# Substitutions in a minibinder against the auto-transporter adhesin head GIN domain-containing protein

The target is the auto-transporter adhesin head GIN domain-containing protein from Bergeyella zoohelcum.

Target sequence: MIKKMLLSTMMVVSGVTMISCNRDDDRINKETENSEIGAISLKEFSLEKTEISVKRGKTEKIRILSGNGNYNYTQNLQVAIINLSKDKEYLEITALQDGGTASTHVTDIKSGKRIKITIHTTK

Starting binder sequence: QSLILSQVNKLLRFDFDNPKVKRLLRAIKRIVESNKSPKEIIRQLERLYKKVEEEKDEIMIKIVEFFIEMAEKMAQ

Structure prediction before any mutation:
Amino acid sequence: MIKKMLLSTMMVVSGVTMISCNRDDDRINKETENSEIGAISLKEFSLEKTEISVKRGKTEKIRILSGNGNYNYTQNLQVAIINLSKDKEYLEITALQDGGTASTHVTDIKSGKRIKITIHTTK
Amino acid sequence: QSLILSQVNKLLRFDFDNPKVKRLLRAIKRIVESNKSPKEIIRQLERLYKKVEEEKDEIMIKIVEFFIEMAEKMAQ
Repeated sequence: MIKKMLLSTMMVVSGVTMISCNRDDDRINKETENSEIGAISLKEFSLEKTEISVKRGKTEKIRILSGNGNYNYTQNLQVAIINLSKDKEYLEITALQDGGTASTHVTDIKSGKRIKITIHTTK
Repeated sequence: QSLILSQVNKLLRFDFDNPKVKRLLRAIKRIVESNKSPKEIIRQLERLYKKVEEEKDEIMIKIVEFFIEMAEKMAQ
């Protein structure tokens, strides 16, 4: 009863298989990340910094020094929200509460490279 | 969609200084619950975003931007 209805409504995102987001995404390990030549001209993924302090209610930025424009973040919403700026030049970190610390990975989806960042929130 | 709801519910547990933040989260929750496709959710969230920009509250703005970004990724 419960399993059938609740689960089926979750994964409507058009077969974006990473939405099998419940932990069995092991199957999608970047197995074909380099399937295209030329069109890929992938940039190295790098960030200005990997540690940042953000005051509660404020947003701070980490400049994306190089990357491929589409990123995934493992969110730790007990501490902060991560957004991508409209110009795609910055990760924007907004502190939701003070006194917290969270680490999360930012993944450059095209290259599969992941960078761990650490977020501290202050008063 | 279920991922979006999970994140809305997590945020609803926080004690925000501005009480309008919880009202915003409830509005987002209703949008996600009432719409079946990510594209419709994006449209409704963008209408909400225009109203939220007028509030000039940083947390409210970034919350809506976060959900729009999440819905856009789900629509790809």

Every structure and every effect on binding described here is predicted by computation, not measured.

## F14->K

With F14->K, in the binder's first helix, predicted affinity rises sharply. The phenylalanine rests against target loop residues L77, Q78, L96 and Q97. In a shifted pose, the lysine still lies along Q78 and L96 and adds a hydrogen bond to the Q78 backbone. This partly polar site probably suits a flexible chain ending in a hydrogen-bond donor. The mutant becomes the reference.

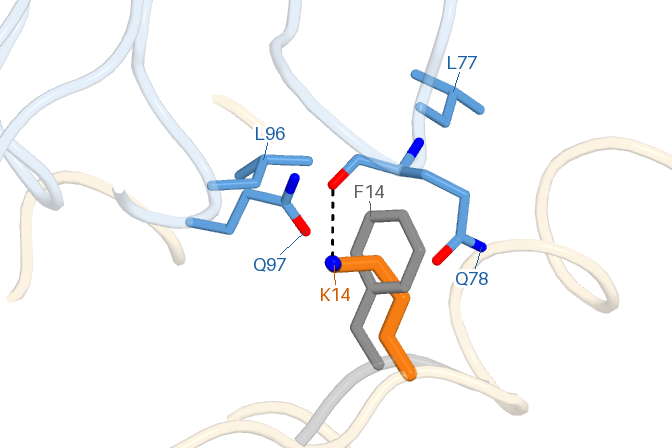
F14->K beside target L77, Q78, L96 and Q97, with the old side chain gray, the new one orange and target residues blue. Each close-up shows one of several predicted models, with close polar atoms joined by dashes; the text goes by what most predictions agree on, which may be fewer bonds.

## K10->R and D17->L

Together, K10->R and D17->L leave predicted affinity about the same. Position 10, in helix 1, merely grazes the target with either residue. Loop residue 17 gives up its salt bridge to target R56, and as the pose shifts, binder F16 settles against target L96 and Q97 while K14 leaves L96. These changes may offset one another, and the reference stands.

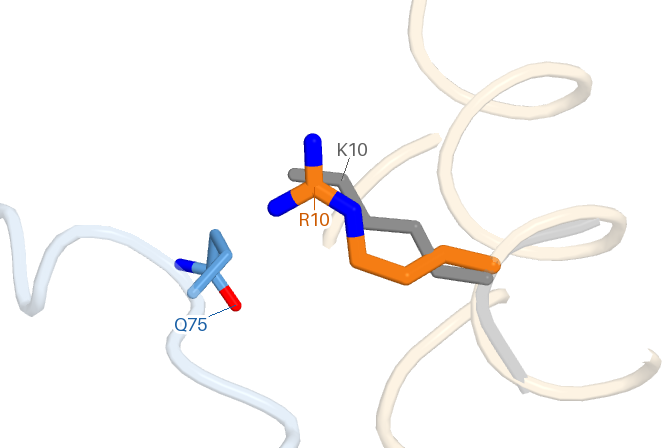
K10->R near target Q75, with the old binder overlaid on the new pose.

## E58->M and E69->D

The mutant carrying E58->M and E69->D, both in helix 4, ranks worse and is dropped. Methionine cannot reproduce the glutamate's hydrogen bond to target T59, and the shorter aspartate loses the bonds to target Y73 and the L84 backbone. Backbone bonds from binder K62 and F66 to target N83 also disappear, suggesting a looser fit along the helix.

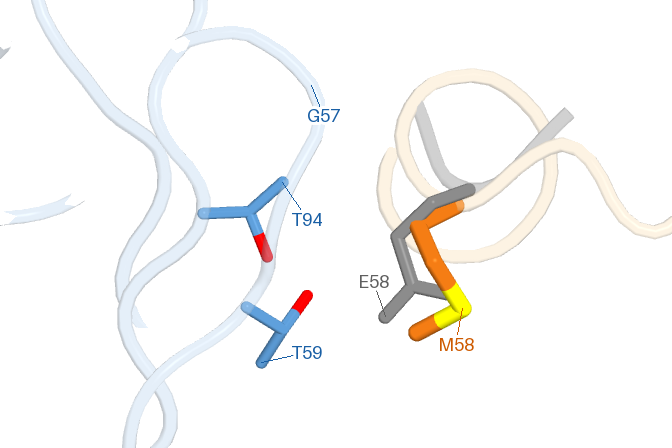
E58->M beside target G57, T59 and T94.

## F66->L and E69->A

Combining F66->L with E69->A is predicted to improve binding. Leucine keeps the ring's contacts with target Q75, L77 and I81, while alanine forfeits the hydrogen bonds to Y73 and L84. The contacts do not explain the gain, although leucine may fit this largely nonpolar patch more comfortably. Both substitutions enter the reference.

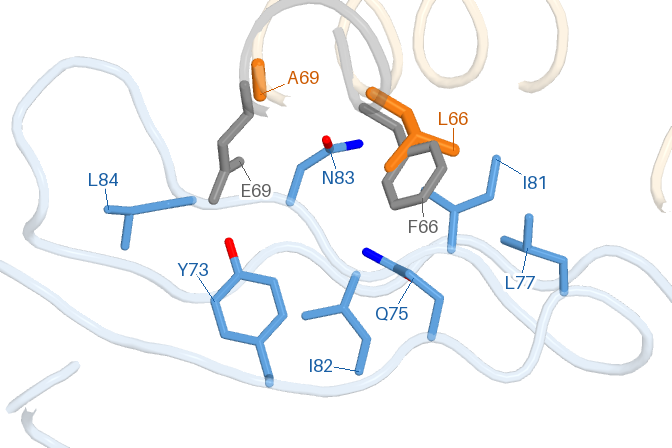
F66->L and E69->A with target Y73, Q75, L77, I81, N83 and L84.

## N35->G, I59->L, K62->Q and L66->F

Predicted affinity falls with N35->G, I59->L, K62->Q and L66->F. Binder loop position 35 has no stable target contact. In helix 4, L59 only brushes target G57 and L96, where isoleucine sits snugly. Q62 exchanges a salt bridge to target E92 for hydrogen bonds to E92 and N83, and position 66 loses its backbone bond to N83. Poorer packing is a plausible cause, and the reference is retained.

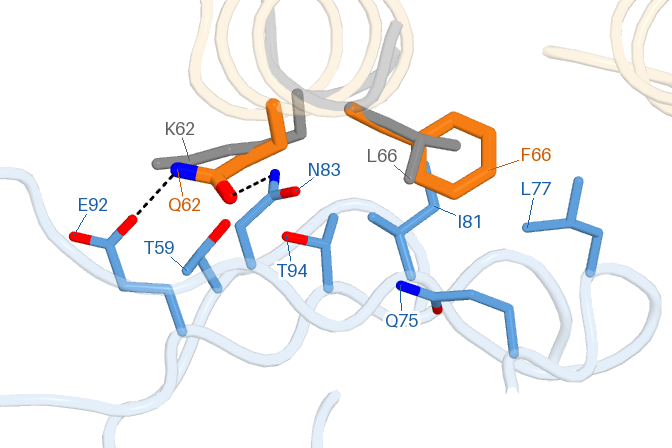
K62->Q and L66->F among target T59, Q75, L77, I81, N83, E92 and T94.

## L11->Y, K14->W, I59->R and K62->Q

A mutant with L11->Y, K14->W, I59->R and K62->Q ranks far worse and is discarded. The binder adopts a different pose: Y11 moves from target L77 to L96, W14 lacks the bond to Q78, R59 pairs with E92, and Q62 travels to Q75 and I81. The larger side chains may be incompatible with the earlier arrangement, and the new contacts apparently fail to compensate.

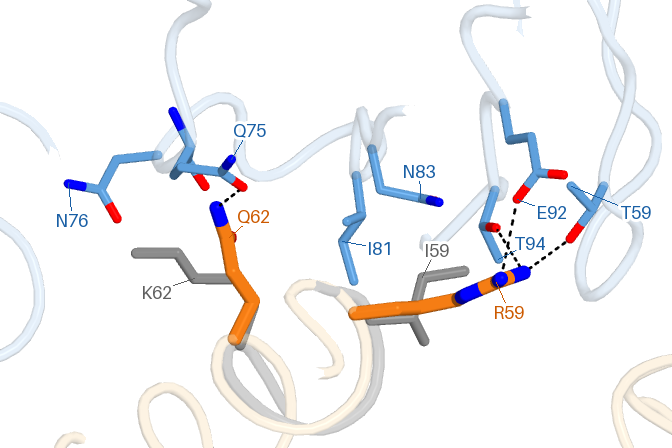
K62->Q and I59->R with target T59, Q75, I81, N83, E92 and T94, the old binder overlaid on the new pose.

## F16->K and K62->Q

The pair F16->K and K62->Q is predicted to impair binding severely, and is not kept. In the reference, loop residue F16 skims target L96 and K62 pairs with target E92. The mutant has no reliable placement, so its contacts cannot be read. Since other Q62 mutants still dock, the missing phenylalanine may matter, perhaps by supporting the binder's own fold.

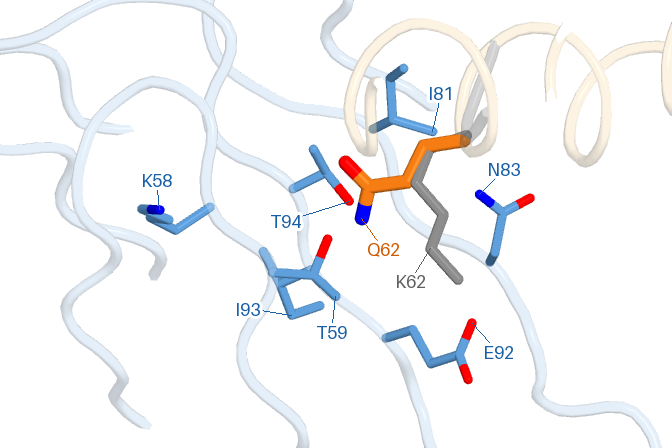
K62->Q overlaid on the earlier pose, near target T59, I81, N83, E92 and T94.

## A69->Q

On its own, A69->Q leaves the ranking essentially unchanged. Glutamine reaches across a gap that alanine cannot span, lying against target N83 and hydrogen bonding to the L84 backbone. Binder L66 meanwhile loses its backbone bond to N83, which may cancel the benefit. The reference keeps alanine.

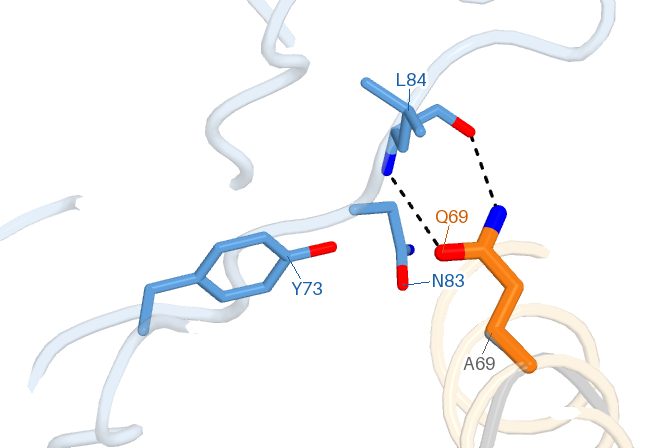
A69->Q beside target Y73, N83 and L84, with the old binder overlaid on the new pose.

## L11->P and D17->M

Introducing L11->P and D17->M makes predicted affinity fall steeply. The binder docks differently, without the contact between position 11 and target L77 or the salt bridge to target R56. That bridge was lost earlier at no net cost, so proline, which lacks a backbone amide hydrogen and can distort helix 1, is the likelier cause. Neither substitution is retained.

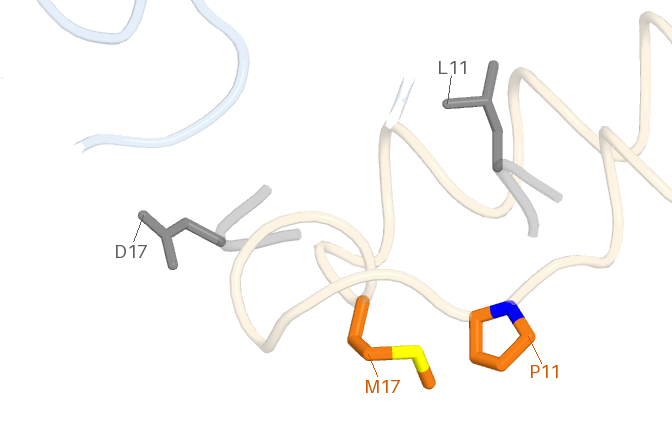
L11->P and D17->M, with the old binder overlaid on the new pose and no target residue close enough to draw.

## L11->F and F16->W

With L11->F and F16->W, the design ranks worse, leaving the reference in place. W16 makes fuller contact with target L96, but F11 meets I81 instead of L77, and binder L66 also loses L77. The ring at 11 may disrupt the way the binder's leucines close around that hydrophobic side chain.

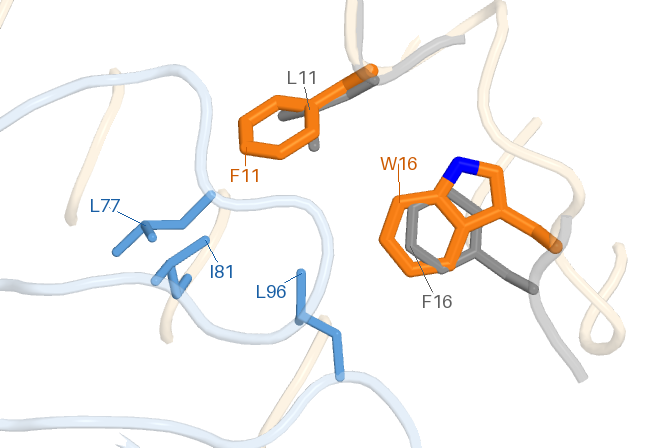
L11->F and F16->W with target L77, I81 and L96, the old binder overlaid on the new pose.

## Q7->N, D15->F, K62->Q and A69->Q

Predicted affinity rises with Q7->N, D15->F, K62->Q and A69->Q. In helix 1, N7 preserves the contact with target L77, and F15 covers target L96 where aspartate only grazed R56. In helix 4, Q62 gives up the E92 salt bridge and hydrogen bonds to target N83, while Q69 engages N83 and the L84 backbone. Binder K14 gains a bond to target Q97, although D17 loses its bridge to R56.

Burying L96 under a ring is a plausible source of the gain, as Q69 alone was neutral, but the combination prevents firm attribution. All four substitutions pass into the reference.

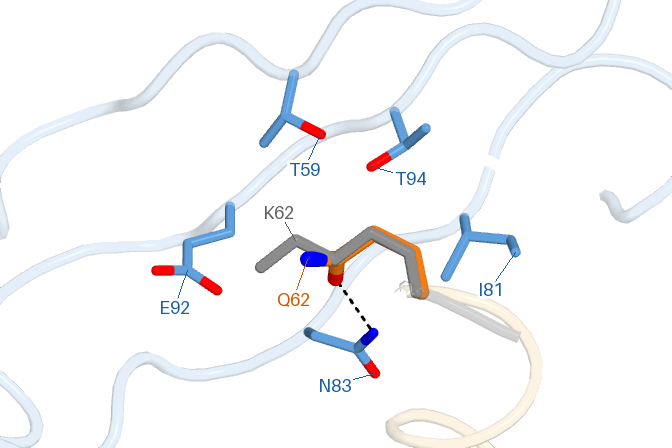
K62->Q among target T59, I81, N83, E92 and T94.

## K14->F, Q62->I, E65->V and K73->R

The set K14->F, Q62->I, E65->V and K73->R ranks far worse, yields no dependable pose and is rejected. Nonpolar side chains at 14 and 62 cannot supply the reference's side-chain hydrogen bonds to target Q78, Q97 and N83. Also replaced are E65, which rests on target N83, and K73, which bonds to the target Y71 backbone. The result is consistent with the earlier preference for lysine at 14.

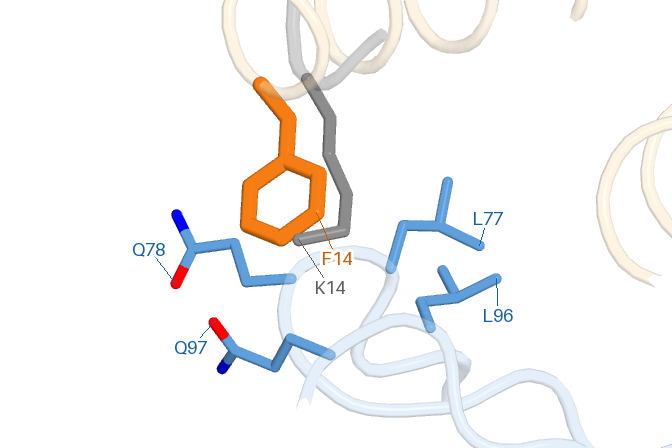
K14->F beside target L77, Q78, L96 and Q97.

## K14->R, I59->M, Q62->E and I63->Y

Taken together, K14->R, I59->M, Q62->E and I63->Y are predicted to impair binding greatly, and the reference stays. No trustworthy complex emerges. Arginine may not reproduce lysine's fit at target Q78, and M59 alters the packing against target G57 and L96. E62 could be repelled by target E92, while Y63 adds bulk near target I81.

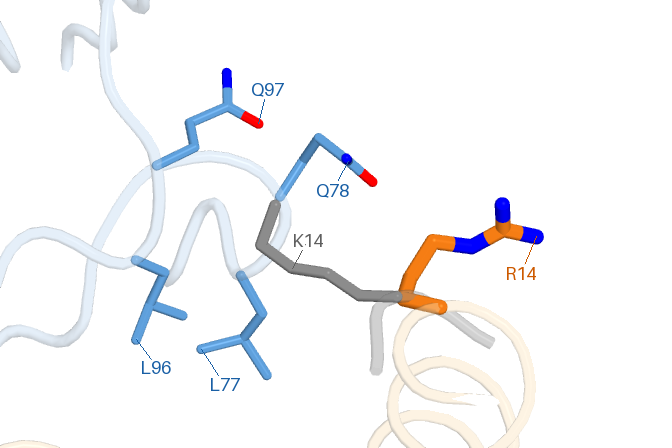
K14->R overlaid on the earlier pose, beside target L77, Q78, L96 and Q97.

## N7->S, E65->R, L66->F and Q69->R

Predicted affinity falls with N7->S, E65->R, L66->F and Q69->R, so none is adopted. R65 gains a salt bridge to target E92 and a bond to the L84 backbone, but the small S7 hardly reaches target L77. R69 abandons target N83 and L84 for the Y71 backbone, which binder K73 releases. F66 touches the same residues as leucine, yet again belongs to the lower-ranked design.

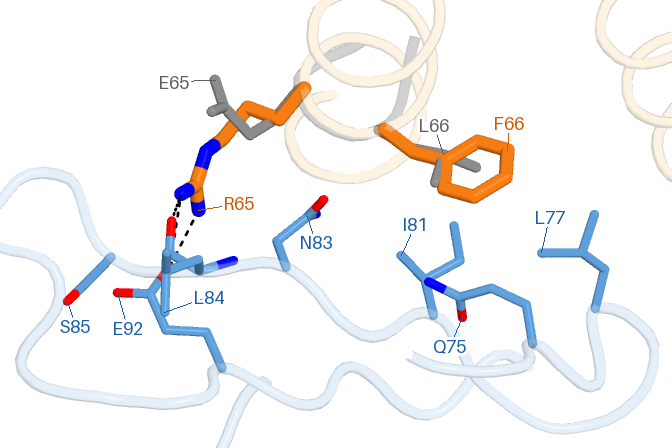
L66->F and E65->R with target Q75, L77, I81, N83, L84 and E92.

## L66->A

The single substitution L66->A ranks worse and is not carried forward. Alanine regains the backbone bond to target N83 but loses the packing against Q75, L77 and I81. New contacts from binder I63, E65 and Q69 to target I81, K86 and Y73, respectively, do not make up the difference. This patch appears to need a substantial nonpolar side chain.

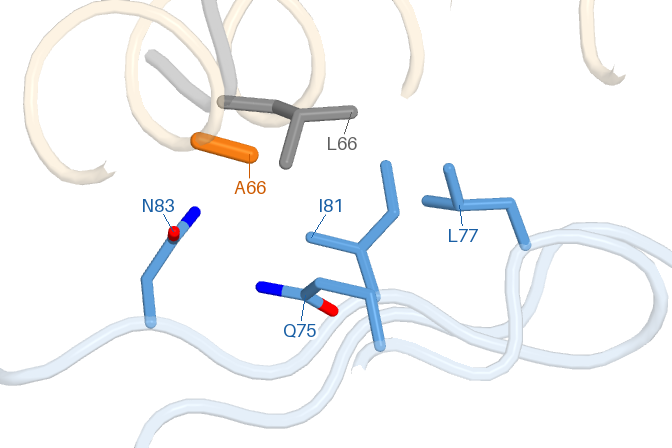
L66->A facing target Q75, L77, I81 and N83.

## N7->F, I63->V, L66->N and Q69->N

With N7->F, I63->V, L66->N and Q69->N, predicted affinity falls sharply and the reference holds. The pose is too uncertain to interpret. Polar N66 probably suits target L77 and I81 poorly, although the added bulk at 7 and the shorter side chains at 63 and 69 could contribute.

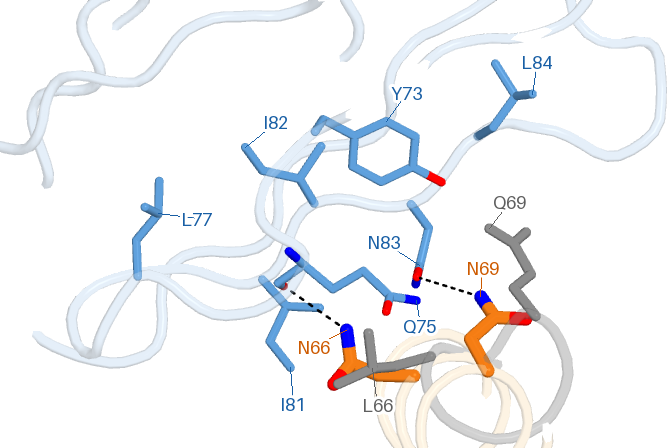
L66->N and Q69->N with target Y73, Q75, L77, I81, N83 and L84.

## E58->K, I63->L, L66->R and K73->Y

The mutant bearing E58->K, I63->L, L66->R and K73->Y ranks far worse, with no credible placement, and is set aside. In the reference pose, R66 would bring charge to target L77 and I81, and the new lysine would face the target's own K58. Either could be costly, but neither can be separated from the changes near target I81 and Y71 at positions 63 and 73.

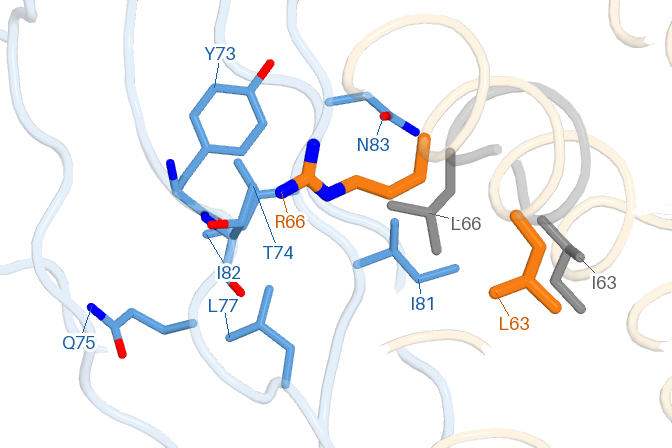
L66->R and I63->L with target Y73, Q75, L77, I81 and N83.

## The final design and the target's preferences

The best design carries Q7->N, F14->K, D15->F, K62->Q, F66->L and E69->Q. It ranks far better than the start, and its interface is predicted with confidence.

Final binder sequence: QSLILSNVNKLLRKFFDNPKVKRLLRAIKRIVESNKSPKEIIRQLERLYKKVEEEKDEIMIQIVELFIQMAEKMAQ

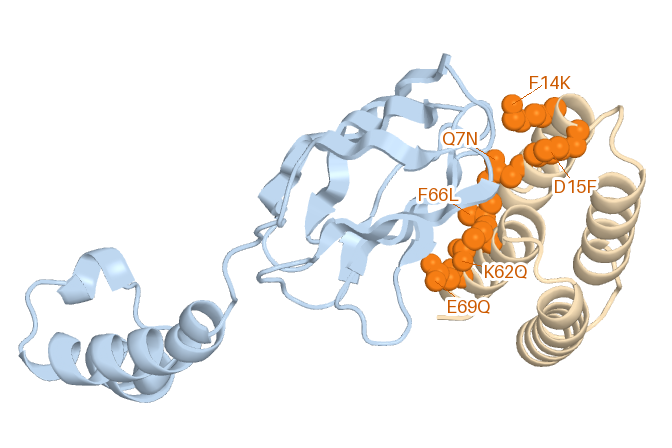
The final complex, with the target pale blue, the binder pale orange and side chains that differ from the start as orange spheres.

The predictions favor a binder whose helices 1 and 4 cover the target's exposed hydrophobic residues. Binder L11 and L66, assisted by N7, pack on target L77, with L66 extending to I81, while F15 and I59 cover target L96. Single substitutions give the clearest evidence: lysine is favored over phenylalanine at 14, where it bonds to the target Q78 backbone, and leucine over alanine at 66.

Along helix 4, the favored design offers polar partners: E58 for target T59, Q62 for N83, and Q69 and K73 for the L84 and Y71 backbones. These preferences are less certain, and neither salt bridge, to target R56 or E92, appears essential. The predictions argue against proline or aromatic residues at 11, small, polar or charged residues at 66, and lysine at 16, although most of these warnings rest on combined substitutions.